Interviewer: The target is an HTH hxlR-type domain-containing protein from Actinomycetes, possibly just one domain of it: MNQPTSTAAGDRESVRPRQEVPTTDCPARPIFGDLTSRWATLVITALQERPHRFSQLAARIGGVSEKMLAQTLRALTRDGFVSRTAAPTVPVQVTYELTGLGRDVAPRLRELVTWVNHHTSTIRAAQSAYDADTPVPPAVANSRR

The starting design is a 63-residue minibinder: MKLTKEEKREIVEEVIEKYKEEFKDYSREEKLDAIDARFFIMFPELDEDEFELLDEMINYILN

The predicted pose of the binder on its target:
Amino acid sequence: MNQPTSTAAGDRESVRPRQEVPTTDCPARPIFGDLTSRWATLVITALQERPHRFSQLAARIGGVSEKMLAQTLRALTRDGFVSRTAAPTVPVQVTYELTGLGRDVAPRLRELVTWVNHHTSTIRAAQSAYDADTPVPPAVANSRR
Amino acid sequence: MKLTKEEKREIVEEVIEKYKEEFKDYSREEKLDAIDARFFIMFPELDEDEFELLDEMINYILN
Repeated sequence: MNQPTSTAAGDRESVRPRQEVPTTDCPARPIFGDLTSRWATLVITALQERPHRFSQLAARIGGVSEKMLAQTLRALTRDGFVSRTAAPTVPVQVTYELTGLGRDVAPRLRELVTWVNHHTSTIRAAQSAYDADTPVPPAVANSRR
Repeated sequence: MKLTKEEKREIVEEVIEKYKEEFKDYSREEKLDAIDARFFIMFPELDEDEFELLDEMINYILN
């Protein structure tokens, strides 16, 4: 009963001819926000390699605070992308790992990152063109004398 | 049923006193993992107050 093959909804919304277009009230928007948060991709990438304890993630993802890591893990766990398993050791050890859903979404996030990396030069050129056309107060702008 | 922010703080303060003695010989990594393990049990909700209390607990025990 663990897997997404049909835990809850008996008749799935997917039987409709076309899914609704996302709106600001769409339930998927907060989920998308969780997956694209500042640290989420790095957490998911680390967990693709192997399960980690909290301290191992903190050490591996340099620059993340413990609070931000806890918030990221809590969100991904609540969404069902990450699971926590507590081992009966002394002290108790909690290990994080990807769920089946988490493993399914991870390559999709990686494809997005790869796409951005592949197009960085094009995007930076567009940014430069926009910035050159954007009015800037002439405090330090090159004036035409 | 639902804990107030003050009730959550009282729980954290009680836990901090216990953990300070229990963890005095633990490494930093062991302290972090122990705090994480017990924090989810104490506060299963996704509440900003809970994350602020976690940050306070970590700073107290590690410093």

Where do they meet?

Designer: The target presents F54, S55, E66, K67, A70, Q71, R74, A75 and R78 on helices, R84, V94 and Y96 on strands, and R53, P91 and V92 on loops. This mixes positive charge with hydrophobic patches. The binder faces it with helices 2 and 3 and nearby loops. Every structure and binding effect we discuss is predicted, not measured.

Interviewer: The first step is E48K+D55N, in the binder's helix 3. What happens?

Designer: It underperforms the start in silico. Binder E48 has a salt bridge to target K67 and a hydrogen bond to Q71, while binder D55 rests against K67. Their replacements only graze the target, and the pose shifts. Removing negative charge beside a lysine is a plausible cause, though neither change is isolated.

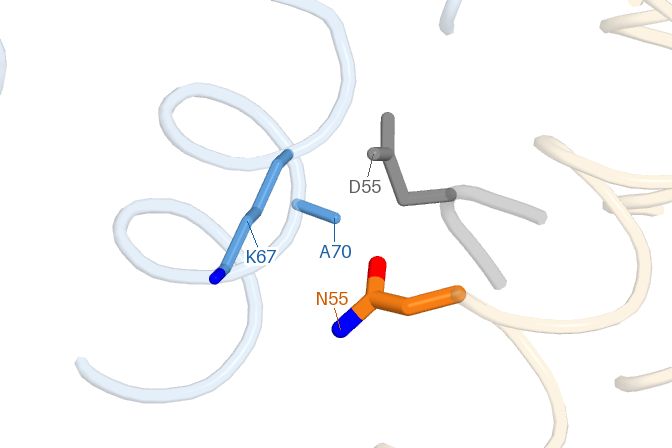
D55N near target K67 and A70, with the old side chain gray, the new one orange and target residues blue. Only one of the repeated predictions is pictured each time, with dashes for its possible hydrogen bonds; the text follows the consensus of the predictions, so the two can differ.

Interviewer: What about D33F+D36Y, in helix 2?

Designer: That is expected to be a much weaker binder. Binder D33 ordinarily forms a salt bridge with target R53 and hydrogen-bonds to S55 and the backbone of F54 and S55. Binder D36 hydrogen-bonds to target Y96. With both replaced, no reliable binding arrangement emerges. Large rings probably cannot reproduce these short polar links.

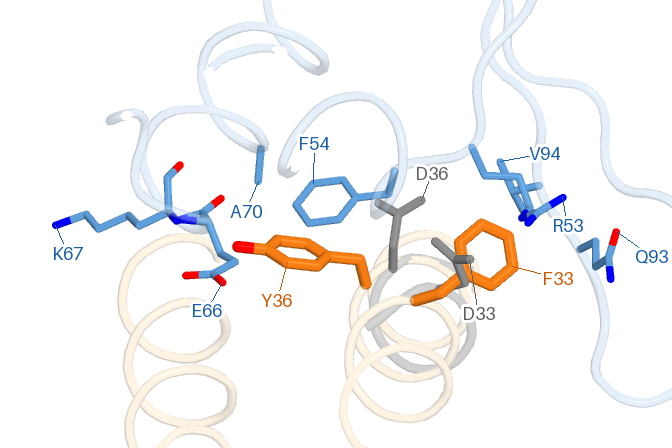
D33F+D36Y laid onto the earlier pose, among target residues including R53, F54, E66 and V94.

Interviewer: And A37M+E52Y, across helices 2 and 3?

Designer: The pair underperforms badly in silico. In the incumbent, our best design so far, A37 sits against target V94 and E52 forms a salt bridge with target K67. The variant cannot be placed with confidence. Crowding, the lost charge or both could be responsible.

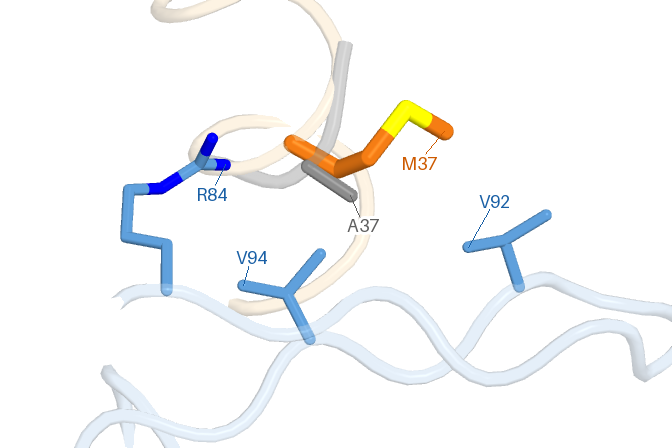
A37M with target R84, V92 and V94.

Interviewer: What does F40K do in helix 2?

Designer: A far weaker binder is expected. The binder's phenylalanine lies against target R74 and R84, and with lysine the pose becomes uncertain. Aromatic faces pair well with arginines, whereas another positive charge would likely be repelled.

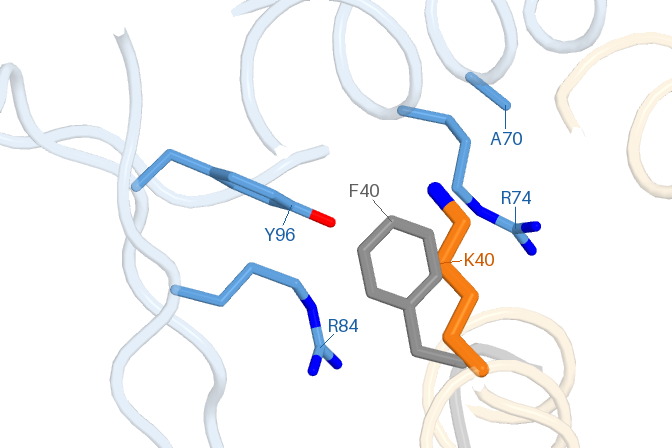
F40K superimposed on the earlier pose, with target A70, R74, R84 and Y96.

Interviewer: How does A37M fare alone?

Designer: It underperforms by a wide margin in silico, so it needs no help from E52Y to do harm. Alanine's contact with target V94 gives way to an unresolved pose. I infer that helix 2 lies too close to the target's strands here to accommodate methionine.

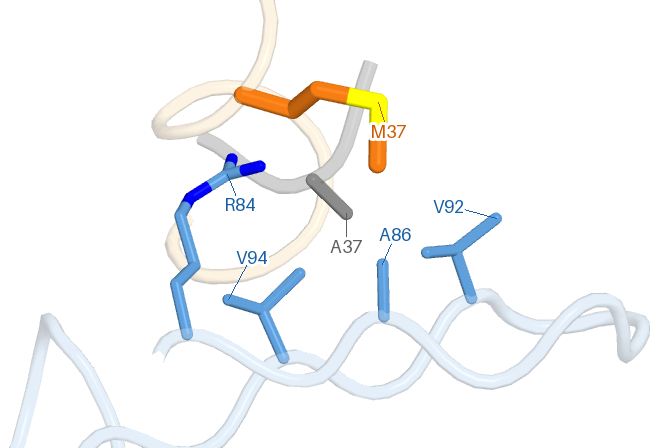
A37M beside target R84, A86, V92 and V94.

Interviewer: And D36Y alone?

Designer: It is expected to be a weaker binder, though less drastically than with D33F. Tyrosine keeps contact with target F54 and reaches A70, but gives up both packing and hydrogen bonding with Y96. Binder E48 also loses its bond to target Q71. The added surface apparently does not repay those losses.

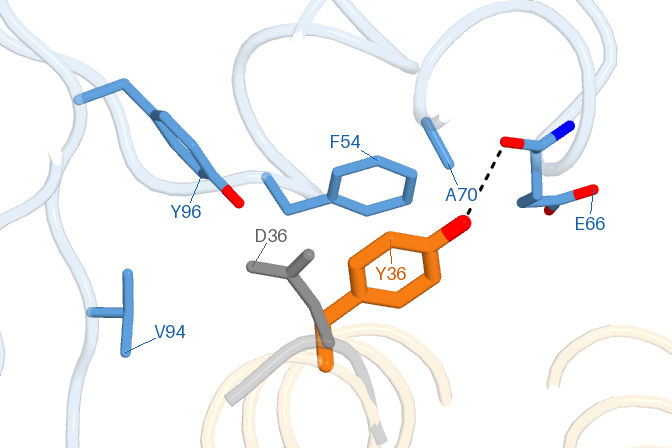
D36Y among target F54, E66, A70, V94 and Y96.

Interviewer: Next is R28N+L32N, early in helix 2.

Designer: In silico, it heavily underperforms the incumbent, which is still the starting design. Binder R28 forms a salt bridge with target E66, and binder L32 lies across target S55 and E66. The variant has no dependable pose. Asparagine supplies neither the charge nor the hydrophobic surface, but I cannot say which matters more.

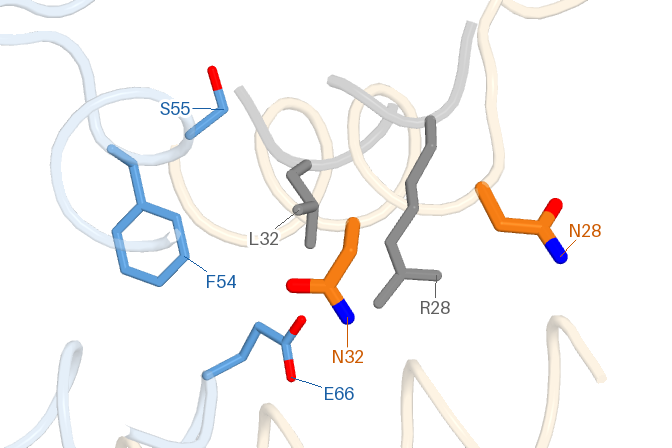
R28N+L32N laid onto the earlier pose, with target F54, S55 and E66.

Interviewer: What comes of V15A+E29D, in helices 1 and 2?

Designer: This is expected to be a stronger binder, and both changes carry forward in a new incumbent. Binder position 15 makes no steady target contact either way, while position 29 touches target S55 before and after. The shorter acid might fit better, or alanine might alter the binder's own packing. These contacts do not settle it.

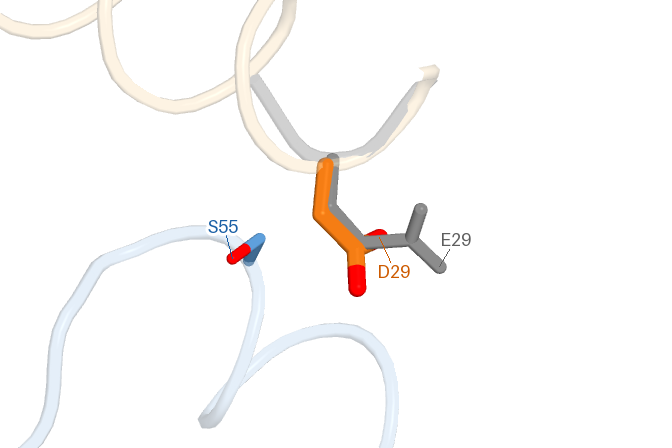
E29D beside target S55.

Interviewer: From there, what does D29L do?

Designer: It underperforms sharply in silico. Leucine still touches target S55, but the binder shifts. Its Y26 leaves target P91, its L32 leaves S55, and its A37 backbone loses a hydrogen bond to target R84. New contacts, from binder D36 to R84 and from binder F40 to target A86, evidently do not compensate. Position 29 seems to prefer an acidic or polar group.

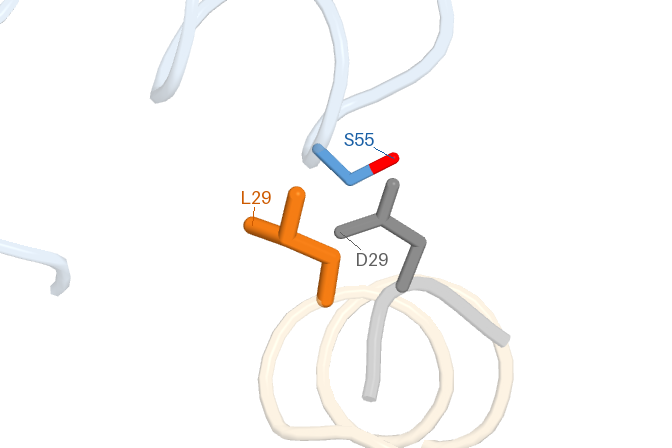
D29L beside target S55.

Interviewer: How about D33Q?

Designer: The variant is expected to be a much weaker binder. Aspartate's network with target R53, F54 and S55 is replaced by no trustworthy pose at all. Glutamine can hydrogen-bond, but it is longer and neutral, so polarity alone appears insufficient.

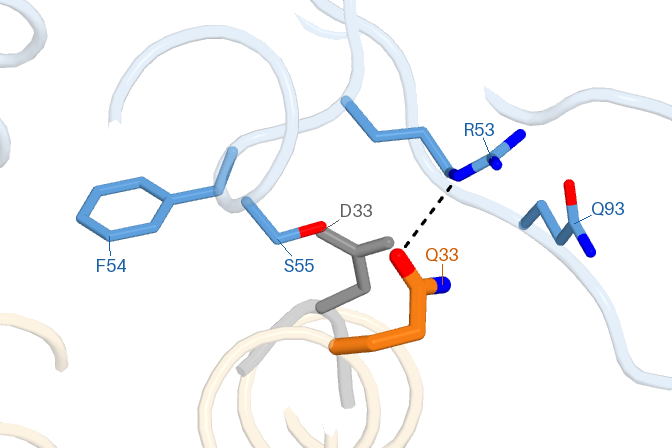
D33Q with target R53, F54, S55 and Q93.

Interviewer: Then D36V+F51H, in helices 2 and 3?

Designer: Together they underperform severely in silico. Valine keeps target F54 but loses Y96. Binder F51 spans target K67, A70, Q71 and R74, whereas histidine reaches only A70 and Q71. Binder A37, F40 and E52 also lose links to target R84, R74 and K67, respectively. Either change could be loosening the interface.

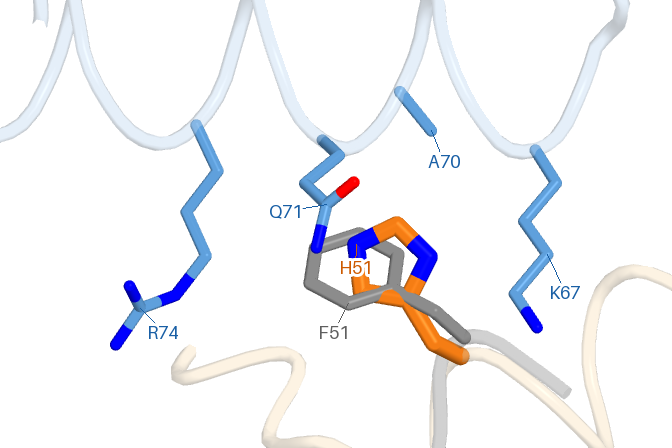
F51H against target K67, A70, Q71 and R74.

Interviewer: What happens with F40H?

Designer: It performs about the same in silico, so the incumbent stays. Histidine remains against target R84 but leaves R74, and the bond from binder A37's backbone to R84 disappears. Set beside the lysine result, this suggests that a flat, largely uncharged ring matters more than touching both arginines.

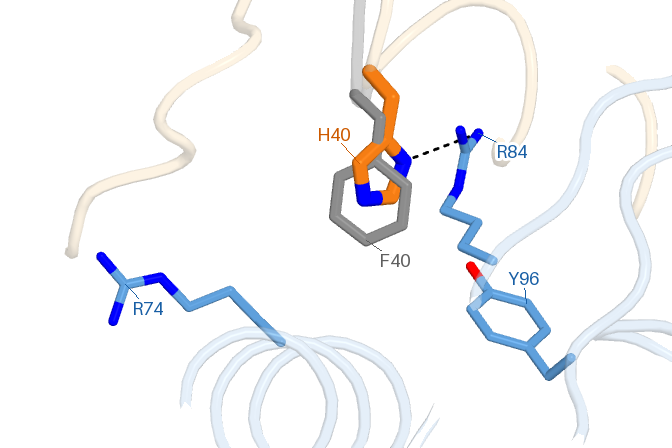
F40H with target R74, R84 and Y96.

Interviewer: And E13K, in helix 1?

Designer: Predicted binding is essentially unchanged, and the change is not kept. Neither side chain has a lasting contact with the target, which probably explains why reversing the charge is tolerated.

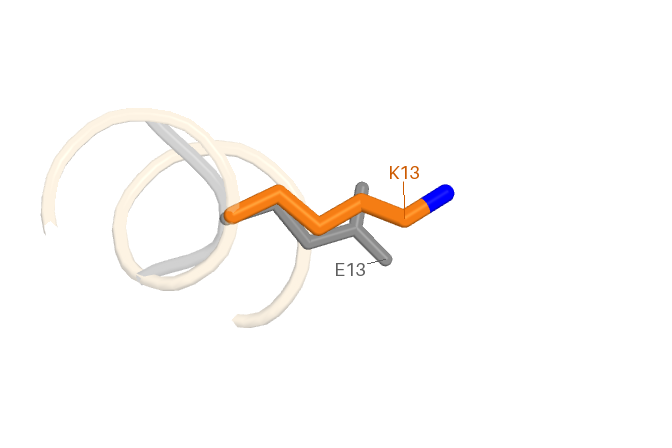
E13K, with no target residue near enough to draw.

Interviewer: What about F43N, in the loop between helices 2 and 3?

Designer: A far weaker binder is expected. The backbone of binder F43 hydrogen-bonds to target R74, while asparagine holds no steady contact. Binder F40 also comes off R74, although binder L46 gains a backbone bond to it. Since the lost hydrogen bond belongs to the backbone, the ring may act indirectly, by shaping the loop.

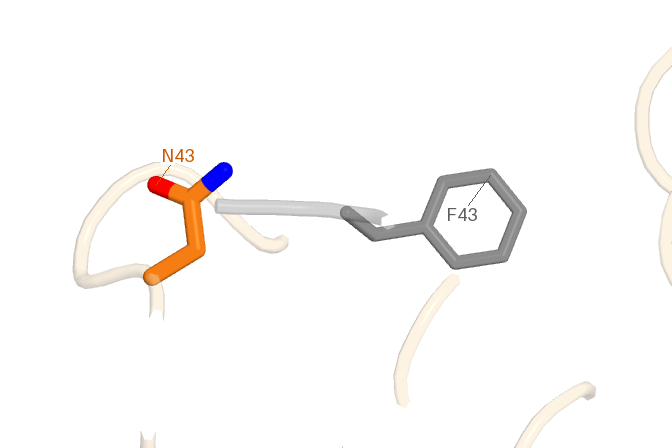
F43N, with the old binder laid onto the new pose and no target residue close enough to show.

Interviewer: How does D29E+L46D turn out?

Designer: It is roughly level with the incumbent in silico, and neither change is retained. Restored glutamate at binder position 29 still touches target S55. In the loop, aspartate keeps leucine's contact with target R74 and adds a salt bridge, and binder E48 gains one to target K67. The two changes might offset each other, or the bridges might barely repay the cost of shedding water.

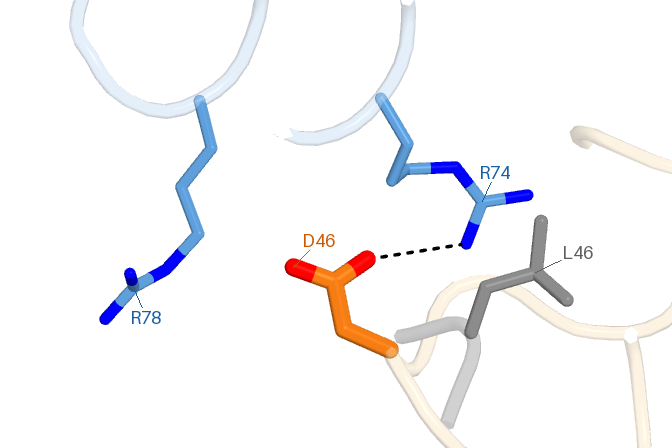
L46D near target R74 and R78.

Interviewer: And R38K+F43Y, in helix 2 and the following loop?

Designer: That combination underperforms in silico. Binder position 38 has no steady target contact in either form, and tyrosine preserves the backbone bond from position 43 to target R74. The contacts leave this decline unexplained.

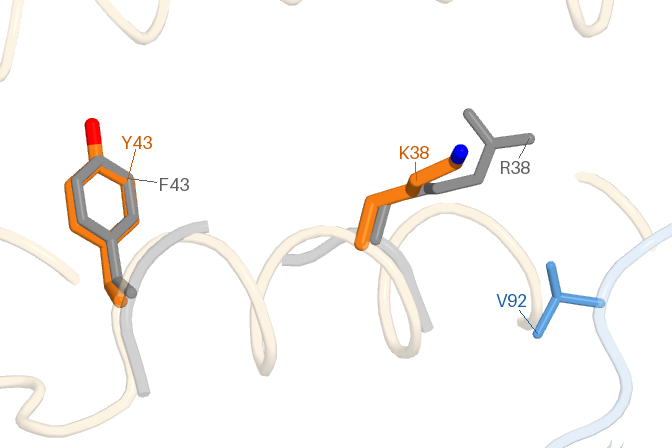
R38K+F43Y with target V92.

Interviewer: What does D33L give?

Designer: It is expected to be a much weaker binder, and its placement is uncertain. Leucine branches much as aspartate does, but its side chain cannot pair with target R53 or hydrogen-bond to F54 and S55. Along with the glutamine result, this points to a need for a short, charged acceptor.

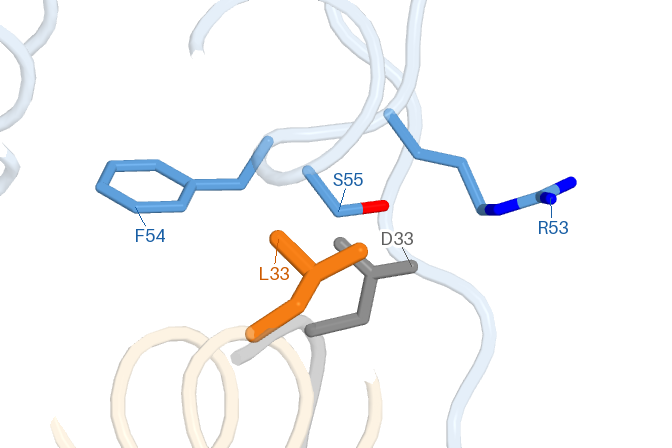
D33L superimposed on the earlier pose, with target R53, F54 and S55.

Interviewer: What about E45S, in the loop before helix 3?

Designer: It outperforms the incumbent in silico and takes its place. Binder E45 only brushes target R74 in the outgoing design, whereas S45 makes a backbone hydrogen bond to it. Binder E48 also regains its salt bridge with target K67. The smaller residue may let the loop settle around the arginine.

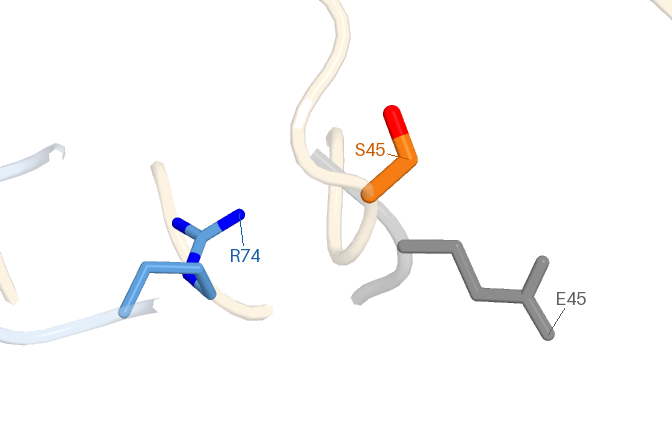
E45S beside target R74.

Interviewer: Which design is best overall?

Designer: The one carrying V15A+E29D+E45S: MKLTKEEKREIVEEAIEKYKEEFKDYSRDEKLDAIDARFFIMFPSLDEDEFELLDEMINYILN

It is expected to be a much stronger binder than the start, and its interface is predicted with confidence.

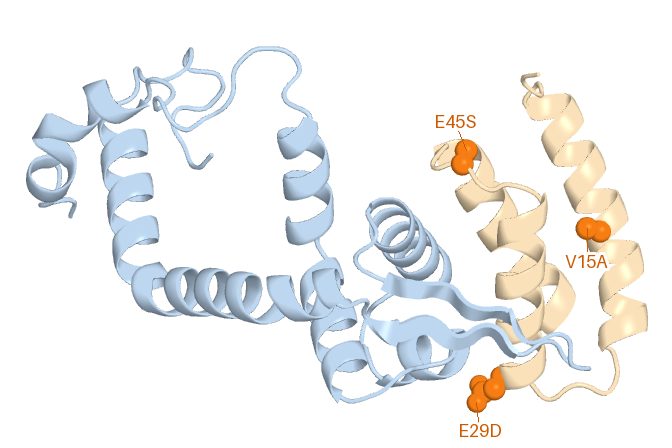
The final complex, with the target pale blue, the binder pale orange and the side chains of V15A+E29D+E45S as orange spheres.

Interviewer: So what does this target want from a binder?

Designer: Along helix 2, the predictions favor short acids. Binder D33 hydrogen-bonds to the target's F54 and S55 backbone beside R53, and tolerates none of the replacements tried. Binder D36 bonds to target Y96, and an acid suits position 29 better than leucine. They also favor a small residue at 37 and a ring at 40, phenylalanine or histidine, against target R84.

In the loop, the favored design offers target R74 the backbone of binder F43, P44 and S45, with phenylalanine and serine probably helping to position it. It also keeps binder R28 and L32 at target E66, binder F51 across the helix bearing target A70 and Q71, and acids at 48 and 55 near target K67. Support for those five is less direct, because they change only in pairs.

The predictions disfavor bulk at 36 or 37, lysine between the target's arginines, asparagine at 43, and trading hydrogen-bonded aspartates for hydrophobic surface. An extra salt bridge does not by itself promise stronger predicted binding.